# Designing an antibody Fv against a YugN-like protein

The site considered here, on a YugN-like protein from Cohnella, mixes exposed aromatic rings with charged side chains and accessible strand backbone. A binder must cover the nonpolar surfaces while supplying partners for the polar groups that it takes away from water. All structures and binding outcomes below come from computation, and none has been measured.

Target sequence: MILENTGLNGLKSDLAHLDESSEKLGFVRWQWEYTRATYDLKLEDRASNNDYYLRISTRAVEGKLENPDAILQIESVYIGRATFPHGLDYESPIPQPILNAATQRAQELKTLLG

Starting Fv: VH: EVQLVESGGGLVQPGGSLRLSCAASGFTFSTSFMHWVRQAPGKGLEWVGWIYPKRGITDYADSVKGRFTISADTSKNTAYLQMNSLRAEDTAVYYCARQNGKIDYWGQGTLVTVSS VL: DIQMTQSPSSLSASVGDRVTITCRASQDIDYFLAWYQQKPGKAPKLLIYSADKLQSGVPSRFSGSGSGTDFTLTISSLQPEDFATYYCQQSDGPLITFGQGTKVEIK

Computed backbone of the complex, before any changes:
Amino acid sequence: MILENTGLNGLKSDLAHLDESSEKLGFVRWQWEYTRATYDLKLEDRASNNDYYLRISTRAVEGKLENPDAILQIESVYIGRATFPHGLDYESPIPQPILNAATQRAQELKTLLG
Amino acid sequence: EVQLVESGGGLVQPGGSLRLSCAASGFTFSTSFMHWVRQAPGKGLEWVGWIYPKRGITDYADSVKGRFTISADTSKNTAYLQMNSLRAEDTAVYYCARQNGKIDYWGQGTLVTVSS
Amino acid sequence: DIQMTQSPSSLSASVGDRVTITCRASQDIDYFLAWYQQKPGKAPKLLIYSADKLQSGVPSRFSGSGSGTDFTLTISSLQPEDFATYYCQQSDGPLITFGQGTKVEIK
């Protein structure tokens, strides 16, 4: 499920500030290389015993991810249900409490990135 | 240089417990995902789980969830795999691997044999 | 319900042959695909990450291609040291999945 109205899409930040801001909100930089990175937040739904991941995808628009001064741009924000062995299921419905939590964390990140 | 050394493997009876260690050096341990991956004799690679040591966040394959626990001690740069309620199908070489953007370094593995 | 399907499961080839191994994901995994080589008694070795990026120290005869659901590892001219088992691995989800492996044997 794509979260289109978070205000994050297109925002730019240097790598150091994005890492610091996202970490404060519980994100971890999951997979990355010199030109791309994903930031993931695990959201547990106790009612269904399912796990969901809020993912923020980014691309380096200046410099490389080795450099804390590299400039990353947020390209998309989406959420999926964690399934094994299939990874993230983007088509299953997202429980409203999880969607609310994801939306709040995205808004808080936007505030931290300024 | 990155080094990963697994230890603690051995022979254990079904239903028993065992703790594996992965001693890490040559990189920033606390912010690297540490993975456990196992390989039964003559079989393919099977992911077991990971930990992000700085925050203690983990996840697991369904086959081990509820029986295995991954933990880390950042002061010792060591990840652990606690295996409980062991079954014959848990017999494998257990590898630890480091993810820093990509999973690029693996230890030599330690053999766990679950047999009567 | 296999998420990562490798083809073929085994092959026999001669030194100098072009070898192609495929990996199909059950859903779009974008570029989150890696290839590993494993020799008997040894740990896996990373060859390709992010579908098409060559790991440092890996010979240029290895290449990766694809995105989405269909991925390919190519060895342009097989060498004696390339007889091994090869695995694809997805990391699009936080739960890691390996393909079943492809064994490359000397003919």

Binder residues carry the prefix H: (heavy chain) or L: (light chain), and target residues have none. Numbering is sequential along each chain. Each mutant is made from, and compared with, the working design, meaning the best design so far.

In the starting model, H:Phe33, H:Trp50 and L:Ile96 surround the target's Trp30, while H:Gln99 and L:Ser91 hydrogen-bond to it. Salt bridges join H:Lys54 to Glu23, H:Asp59 to Lys42 and L:Asp92 to Arg55.

## 1. L:F32H and L:S91D

After L:F32H and L:S91D, the binder is predicted to bind far more loosely. In the working design, L:Phe32 rests against Gln31 and Thr38, and L:Ser91 hydrogen-bonds to Trp30 and Gln31. The mutant cannot be placed reliably, so its contacts are unknown. A more polar ring and a new carboxylate may be costly to bury here.

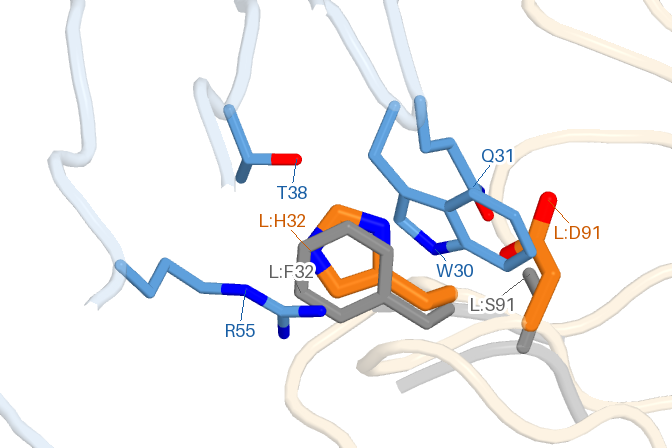
L:F32H and L:S91D are overlaid on the earlier pose near Trp30, Gln31 and Thr38, with old side chains gray, new ones orange and target residues blue. In every panel, a dashed line is a polar contact in that particular model; the text goes by what most predictions agree on, which may be fewer bonds.

## 2. H:W50V and H:Q99N

The predicted outcome for H:W50V and H:Q99N, relative to the working design, is a large loss. H:Trp50 originally lies against Trp30, whose backbone hydrogen-bonds to H:Gln99. No dependable complex emerges for the mutant. Valine offers much less surface than an indole, and asparagine has less reach than glutamine, so either could loosen the hold on Trp30.

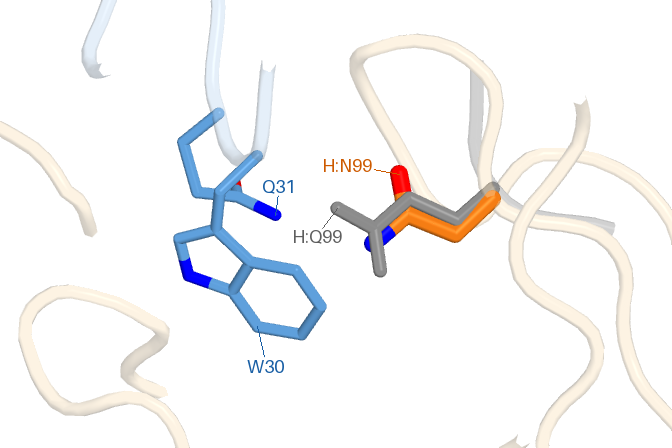
H:Q99N is shown beside the target's Trp30 and Gln31.

## 3. H:K102S and L:Y31S

H:K102S with L:Y31S is expected to impair binding severely. Beforehand, H:Lys102 only grazes Trp32, whereas L:Tyr31 lies against Arg36. Afterward, the binder's position is uncertain. Aromatic rings pair well with arginine, which makes the missing tyrosine a plausible cause, although the two mutations are not separated.

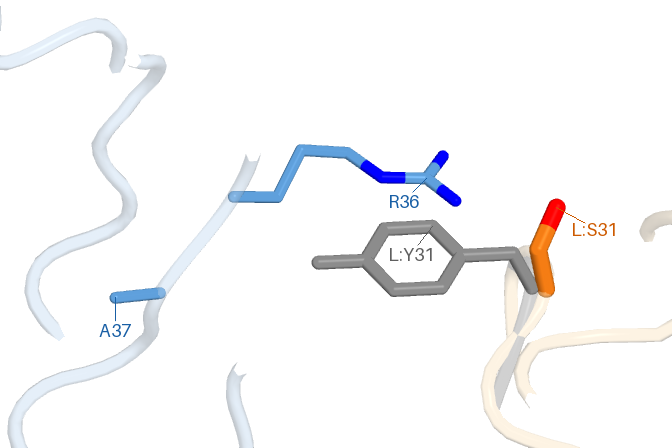
L:Y31S is superimposed on the earlier pose beside Arg36 and Ala37.

## 4. H:W50Y and H:G101P

After H:W50Y and H:G101P, modelled binding is much weaker. The original H:Trp50 contacts Trp30, and H:Gly101 shares a backbone-to-backbone hydrogen bond with Trp32. Proline lacks an amide hydrogen and restricts the loop, which could disrupt that pairing, while tyrosine supplies a smaller ring. The mutant yields no trustworthy arrangement in which to check either idea.

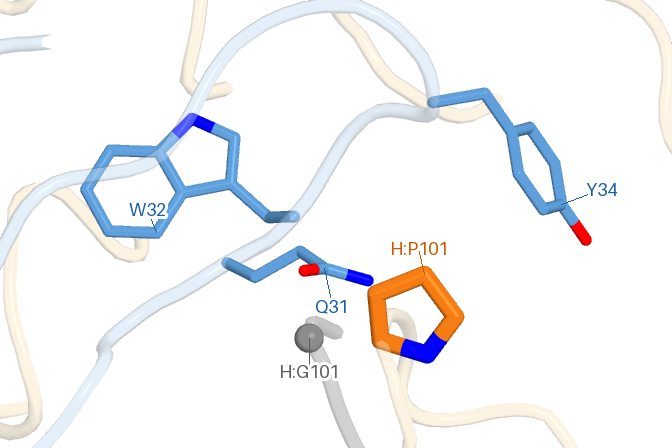
H:G101P appears with Gln31, Trp32 and Tyr34.

## 5. H:G101K and L:Q90W

For H:G101K and L:Q90W, the computed binding outcome is a loss. H:Lys101 leans on Trp32 in place of glycine's backbone hydrogen bond. L:Trp90 covers His86 and Gly87, where glutamine only brushed Gly87. Elsewhere, the hydrogen bonds from H:Gln99 to Trp30 and from L:Gln27 to Leu88 disappear. The added packing apparently fails to repay the lost bonds to the target's backbone.

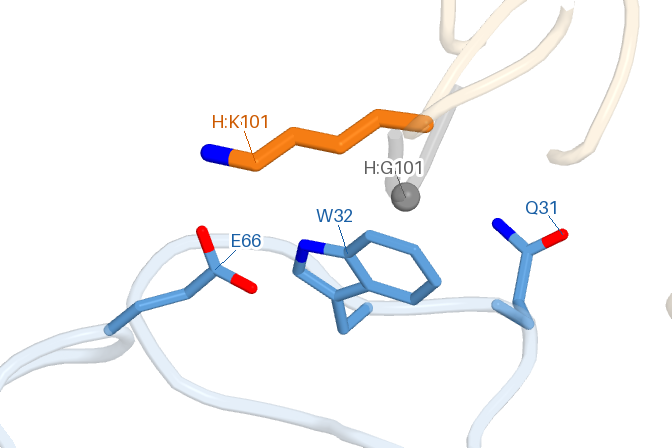
H:G101K is drawn with Gln31, Trp32 and Glu66.

## 6. L:F32A and L:L95P

L:F32A with L:L95P is predicted to weaken binding greatly. Alanine removes the ring that meets Gln31 and Thr38, and proline replaces the leucine that touches Thr83. The mutant has no well-defined placement. Lost nonpolar surface or an altered light-chain loop could be responsible.

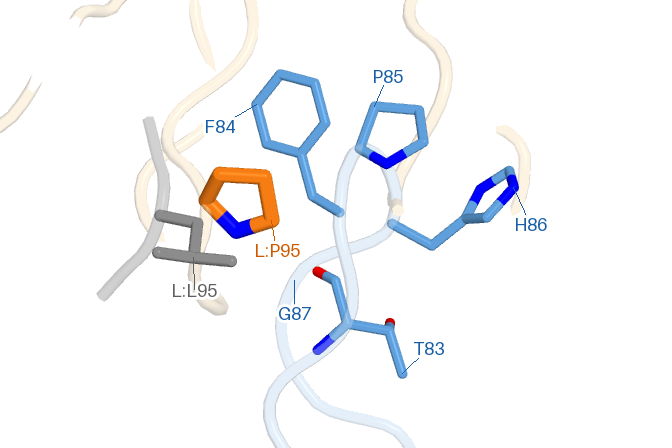
L:L95P is laid onto the earlier pose beside the target segment from Thr83 to Gly87.

## 7. H:F33L and L:D92E

After H:F33L and L:D92E, the binder is expected to bind more tightly. H:Leu33 keeps phenylalanine's contacts with Val28 and Trp30. L:Glu92 likewise keeps the salt bridge and backbone hydrogen bond to Arg55 and the hydrogen bond to Tyr90.

New packing appears elsewhere, between H:Tyr52 and Glu23 and between L:Pro94 and Trp30. Preserving chemistry while adjusting shape and reach may let the surfaces settle together better, though neither mutation can be credited alone. Both enter the working design.

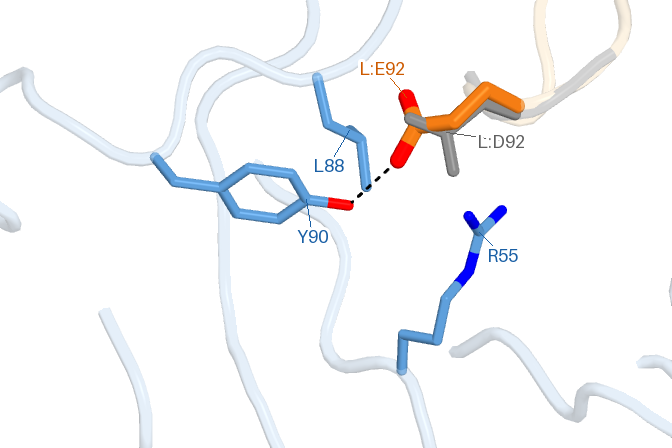
L:D92E is shown with Arg55, Leu88 and Tyr90.

## 8. H:Y52N and L:S91D

Against the updated working design, H:Y52N and L:S91D give a predicted loss. H:Asn52 still touches Val28 but gives up tyrosine's hydrogen bond and packing with Glu23. L:Asp91 bonds through its backbone to Trp30 and Trp32, but lacks serine's bond to Gln31. H:Trp50 also parts from Trp30. These losses seem to outweigh gains such as a salt bridge from H:Lys65 to Asp51.

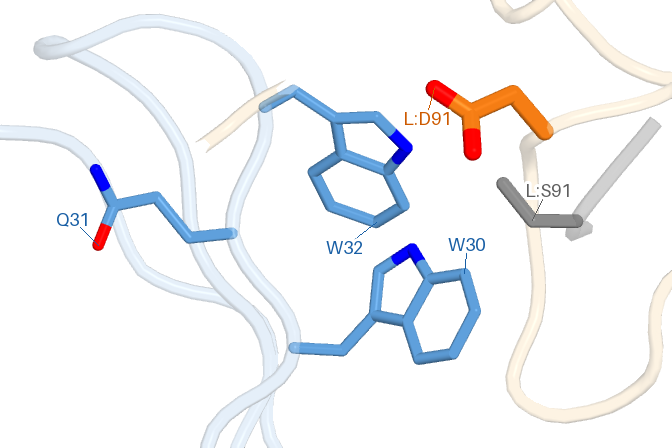
L:S91D appears beside Trp30, Gln31 and Trp32.

## 9. H:Q99V and H:G101W

H:Q99V with H:G101W strongly impairs computed binding. H:Trp101 spreads across Trp32, Glu33 and Tyr34, whereas glycine in the working design hardly meets the target. However, H:Val99 loses the hydrogen bond to the Trp30 backbone and makes no lasting contact, and H:Trp47 and H:Ala61 leave Phe84. The cause could be the missing glutamine, a shift forced by the bulky indole, or both.

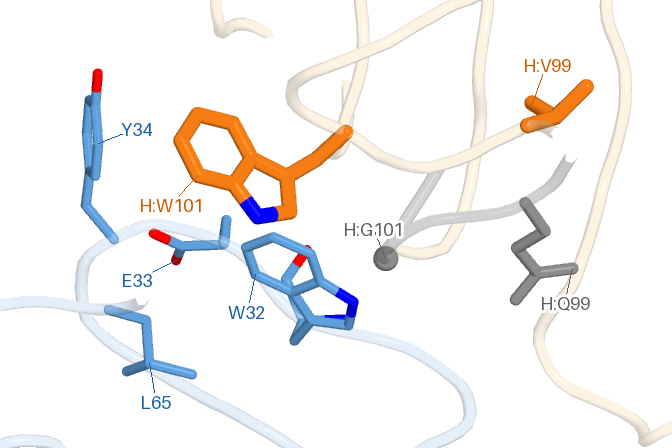
H:G101W and H:Q99V are shown near Trp32, Glu33 and Tyr34, with the old binder laid onto the new pose.

## 10. H:W50Y and L:K53E

After H:W50Y and L:K53E, the binder is modelled as binding more loosely. H:Tyr50 retains contact with Trp30. L:Lys53 originally touches Glu33 but sits near the positive Arg36, and its replacement puts a negative charge near Glu33. Reversing the charge thus appears to exchange one repulsion for another, although the smaller ring at H:50 may also contribute.

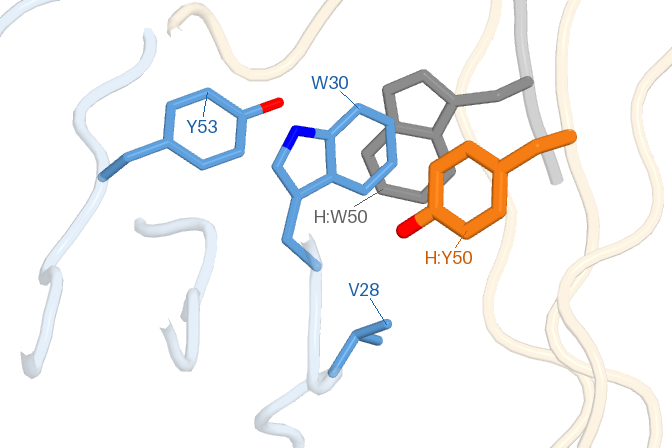
H:W50Y is drawn with Val28, Trp30 and Tyr53.

## 11. H:Y52R and L:Y49R

The expected binding outcome for H:Y52R and L:Y49R is a loss. H:Arg52 replaces tyrosine's hydrogen bond to Glu23 with a salt bridge and still touches Val28. L:Arg49 turns a marginal contact with Glu33 into a salt bridge. Meanwhile, H:Lys54 loses its own bridge to Glu23, and H:Trp47 leaves Phe84. New ion pairs may bring little when they displace an existing one and require charged groups to shed water.

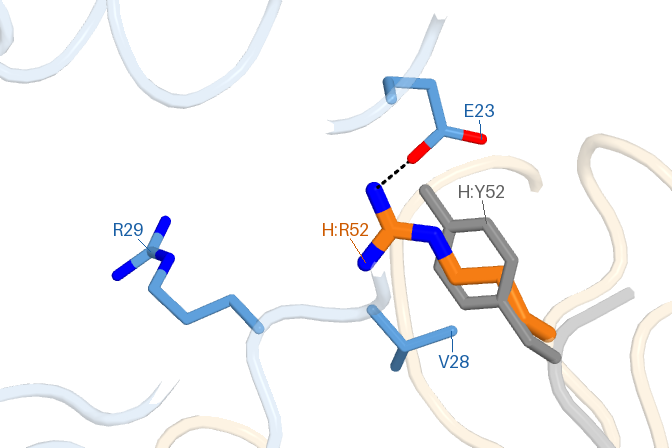
H:Y52R appears with Glu23, Val28 and Arg29.

## 12. H:Q99L and H:N100D

H:Q99L with H:N100D is predicted to impair binding. H:Asp100 lies against Trp32 as asparagine does, but H:Leu99 only skims Gln31, and its side chain cannot hydrogen-bond to the Trp30 backbone. Heavy-chain framework contacts with Phe84 are also lost. The result suggests that H:99 needs glutamine's length and polarity together, though the added charge may share the blame.

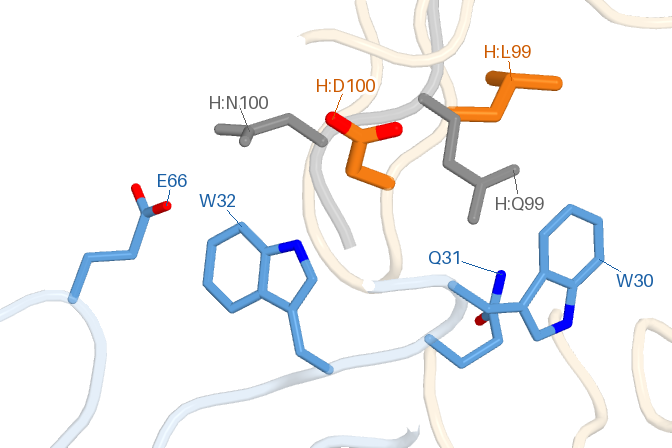
H:N100D and H:Q99L are shown with Trp30, Gln31 and Trp32.

## 13. H:G101F and L:Q27N

After H:G101F and L:Q27N, predicted binding is tighter. H:Phe101 lies along Gln31, Trp32, Glu33 and Tyr34, a stretch that glycine scarcely reaches. L:Asn27 gives up the hydrogen bond to the Leu88 backbone, while elsewhere H:Trp50 gains contact with Val28.

The new ring is the more plausible source of the gain, but it is not tested alone. Lysine and tryptophan also add packing at H:101, and their mutants may fare worse because of shape, charge or the accompanying mutations. Both H:G101F and L:Q27N join the working design.

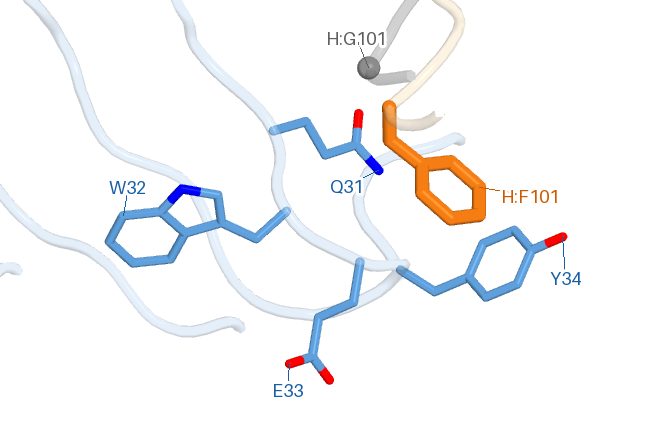
H:G101F is drawn beside Gln31, Trp32, Glu33 and Tyr34.

## 14. H:L33Y and H:K54N

Relative to this working design, the computed outcome for H:L33Y and H:K54N is a large loss. H:Tyr33 keeps leucine's contact with Trp30, reaches Val28 and Arg29, and hydrogen-bonds to the Arg29 backbone. H:Asn54, however, loses lysine's salt bridge and packing with Glu23, and H:Tyr52 also lets go of that residue. Disruption around Glu23 may dominate, even though H:Arg55 forms a replacement bridge.

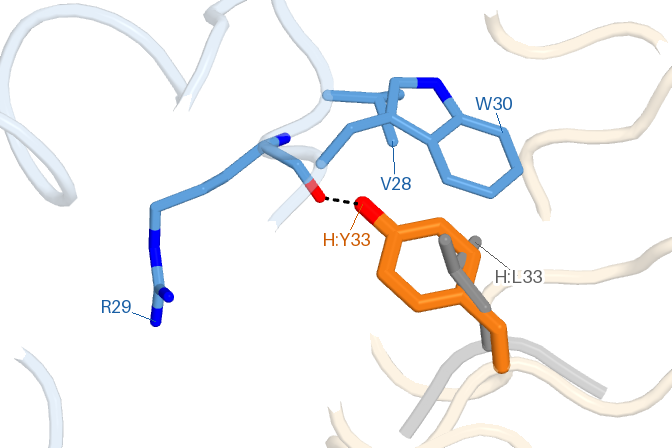
H:L33Y appears with Val28, Arg29 and Trp30.

## 15. H:L33S and L:L95G

H:L33S with L:L95G is expected to weaken binding sharply. In the working design, H:Leu33 touches Trp30, and L:Leu95 nestles against Ala82, Phe84 and Gly87. The mutant finds no convincing position on the target, plausibly because nonpolar surface is removed from both patches at once.

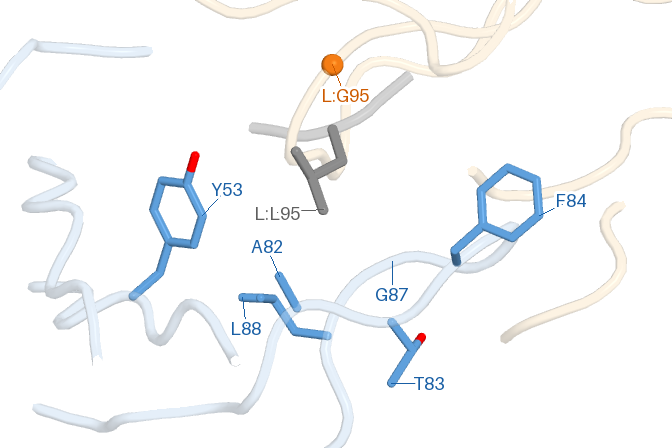
L:L95G is shown with target residues including Ala82, Phe84 and Gly87.

## The resulting design

The best design is mutant 13, which carries H:F33L, H:G101F, L:Q27N and L:D92E. It is predicted to bind far better than the starting Fv, and its interface is modelled with confidence.

Final Fv: VH: EVQLVESGGGLVQPGGSLRLSCAASGFTFSTSLMHWVRQAPGKGLEWVGWIYPKRGITDYADSVKGRFTISADTSKNTAYLQMNSLRAEDTAVYYCARQNFKIDYWGQGTLVTVSS VL: DIQMTQSPSSLSASVGDRVTITCRASNDIDYFLAWYQQKPGKAPKLLIYSADKLQSGVPSRFSGSGSGTDFTLTISSLQPEDFATYYCQQSEGPLITFGQGTKVEIK

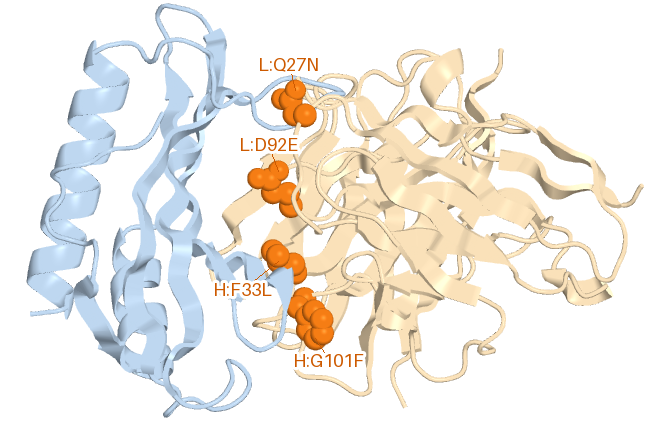
The final complex is shown with the target pale blue, the binder pale orange and the side chains that differ from the start as orange spheres.

## What this target wants from a binder

Because the mutations come in pairs, preferences at single positions are inferences. The predictions favor a largely nonpolar enclosure for Trp30, built from H:Leu33, H:Trp50, L:Pro94 and L:Ile96, with glutamine at H:99 and a small, neutral serine at L:91. They also favor aromatic cover for the neighboring stretch, through H:Phe101, L:Phe32 and L:Tyr31, and a leucine at L:95 that joins the heavy-chain framework around Phe84.

Around this core, the models favor matched polar partners: H:Tyr52 and H:Lys54 for Glu23, H:Asp59 for Lys42, and an acidic residue at L:92. In the final model, L:Glu92 is held by hydrogen bonds to Trp30, Trp32, Arg55 and Tyr90.

The predictions disfavor cutting large contact residues down to small ones, placing proline at H:101 or L:95, replacing H:Gln99, and introducing carboxylates at L:91 or L:53. An added ring or salt bridge is best judged together with the contacts it displaces, especially those around Trp30, Glu23 and Phe84.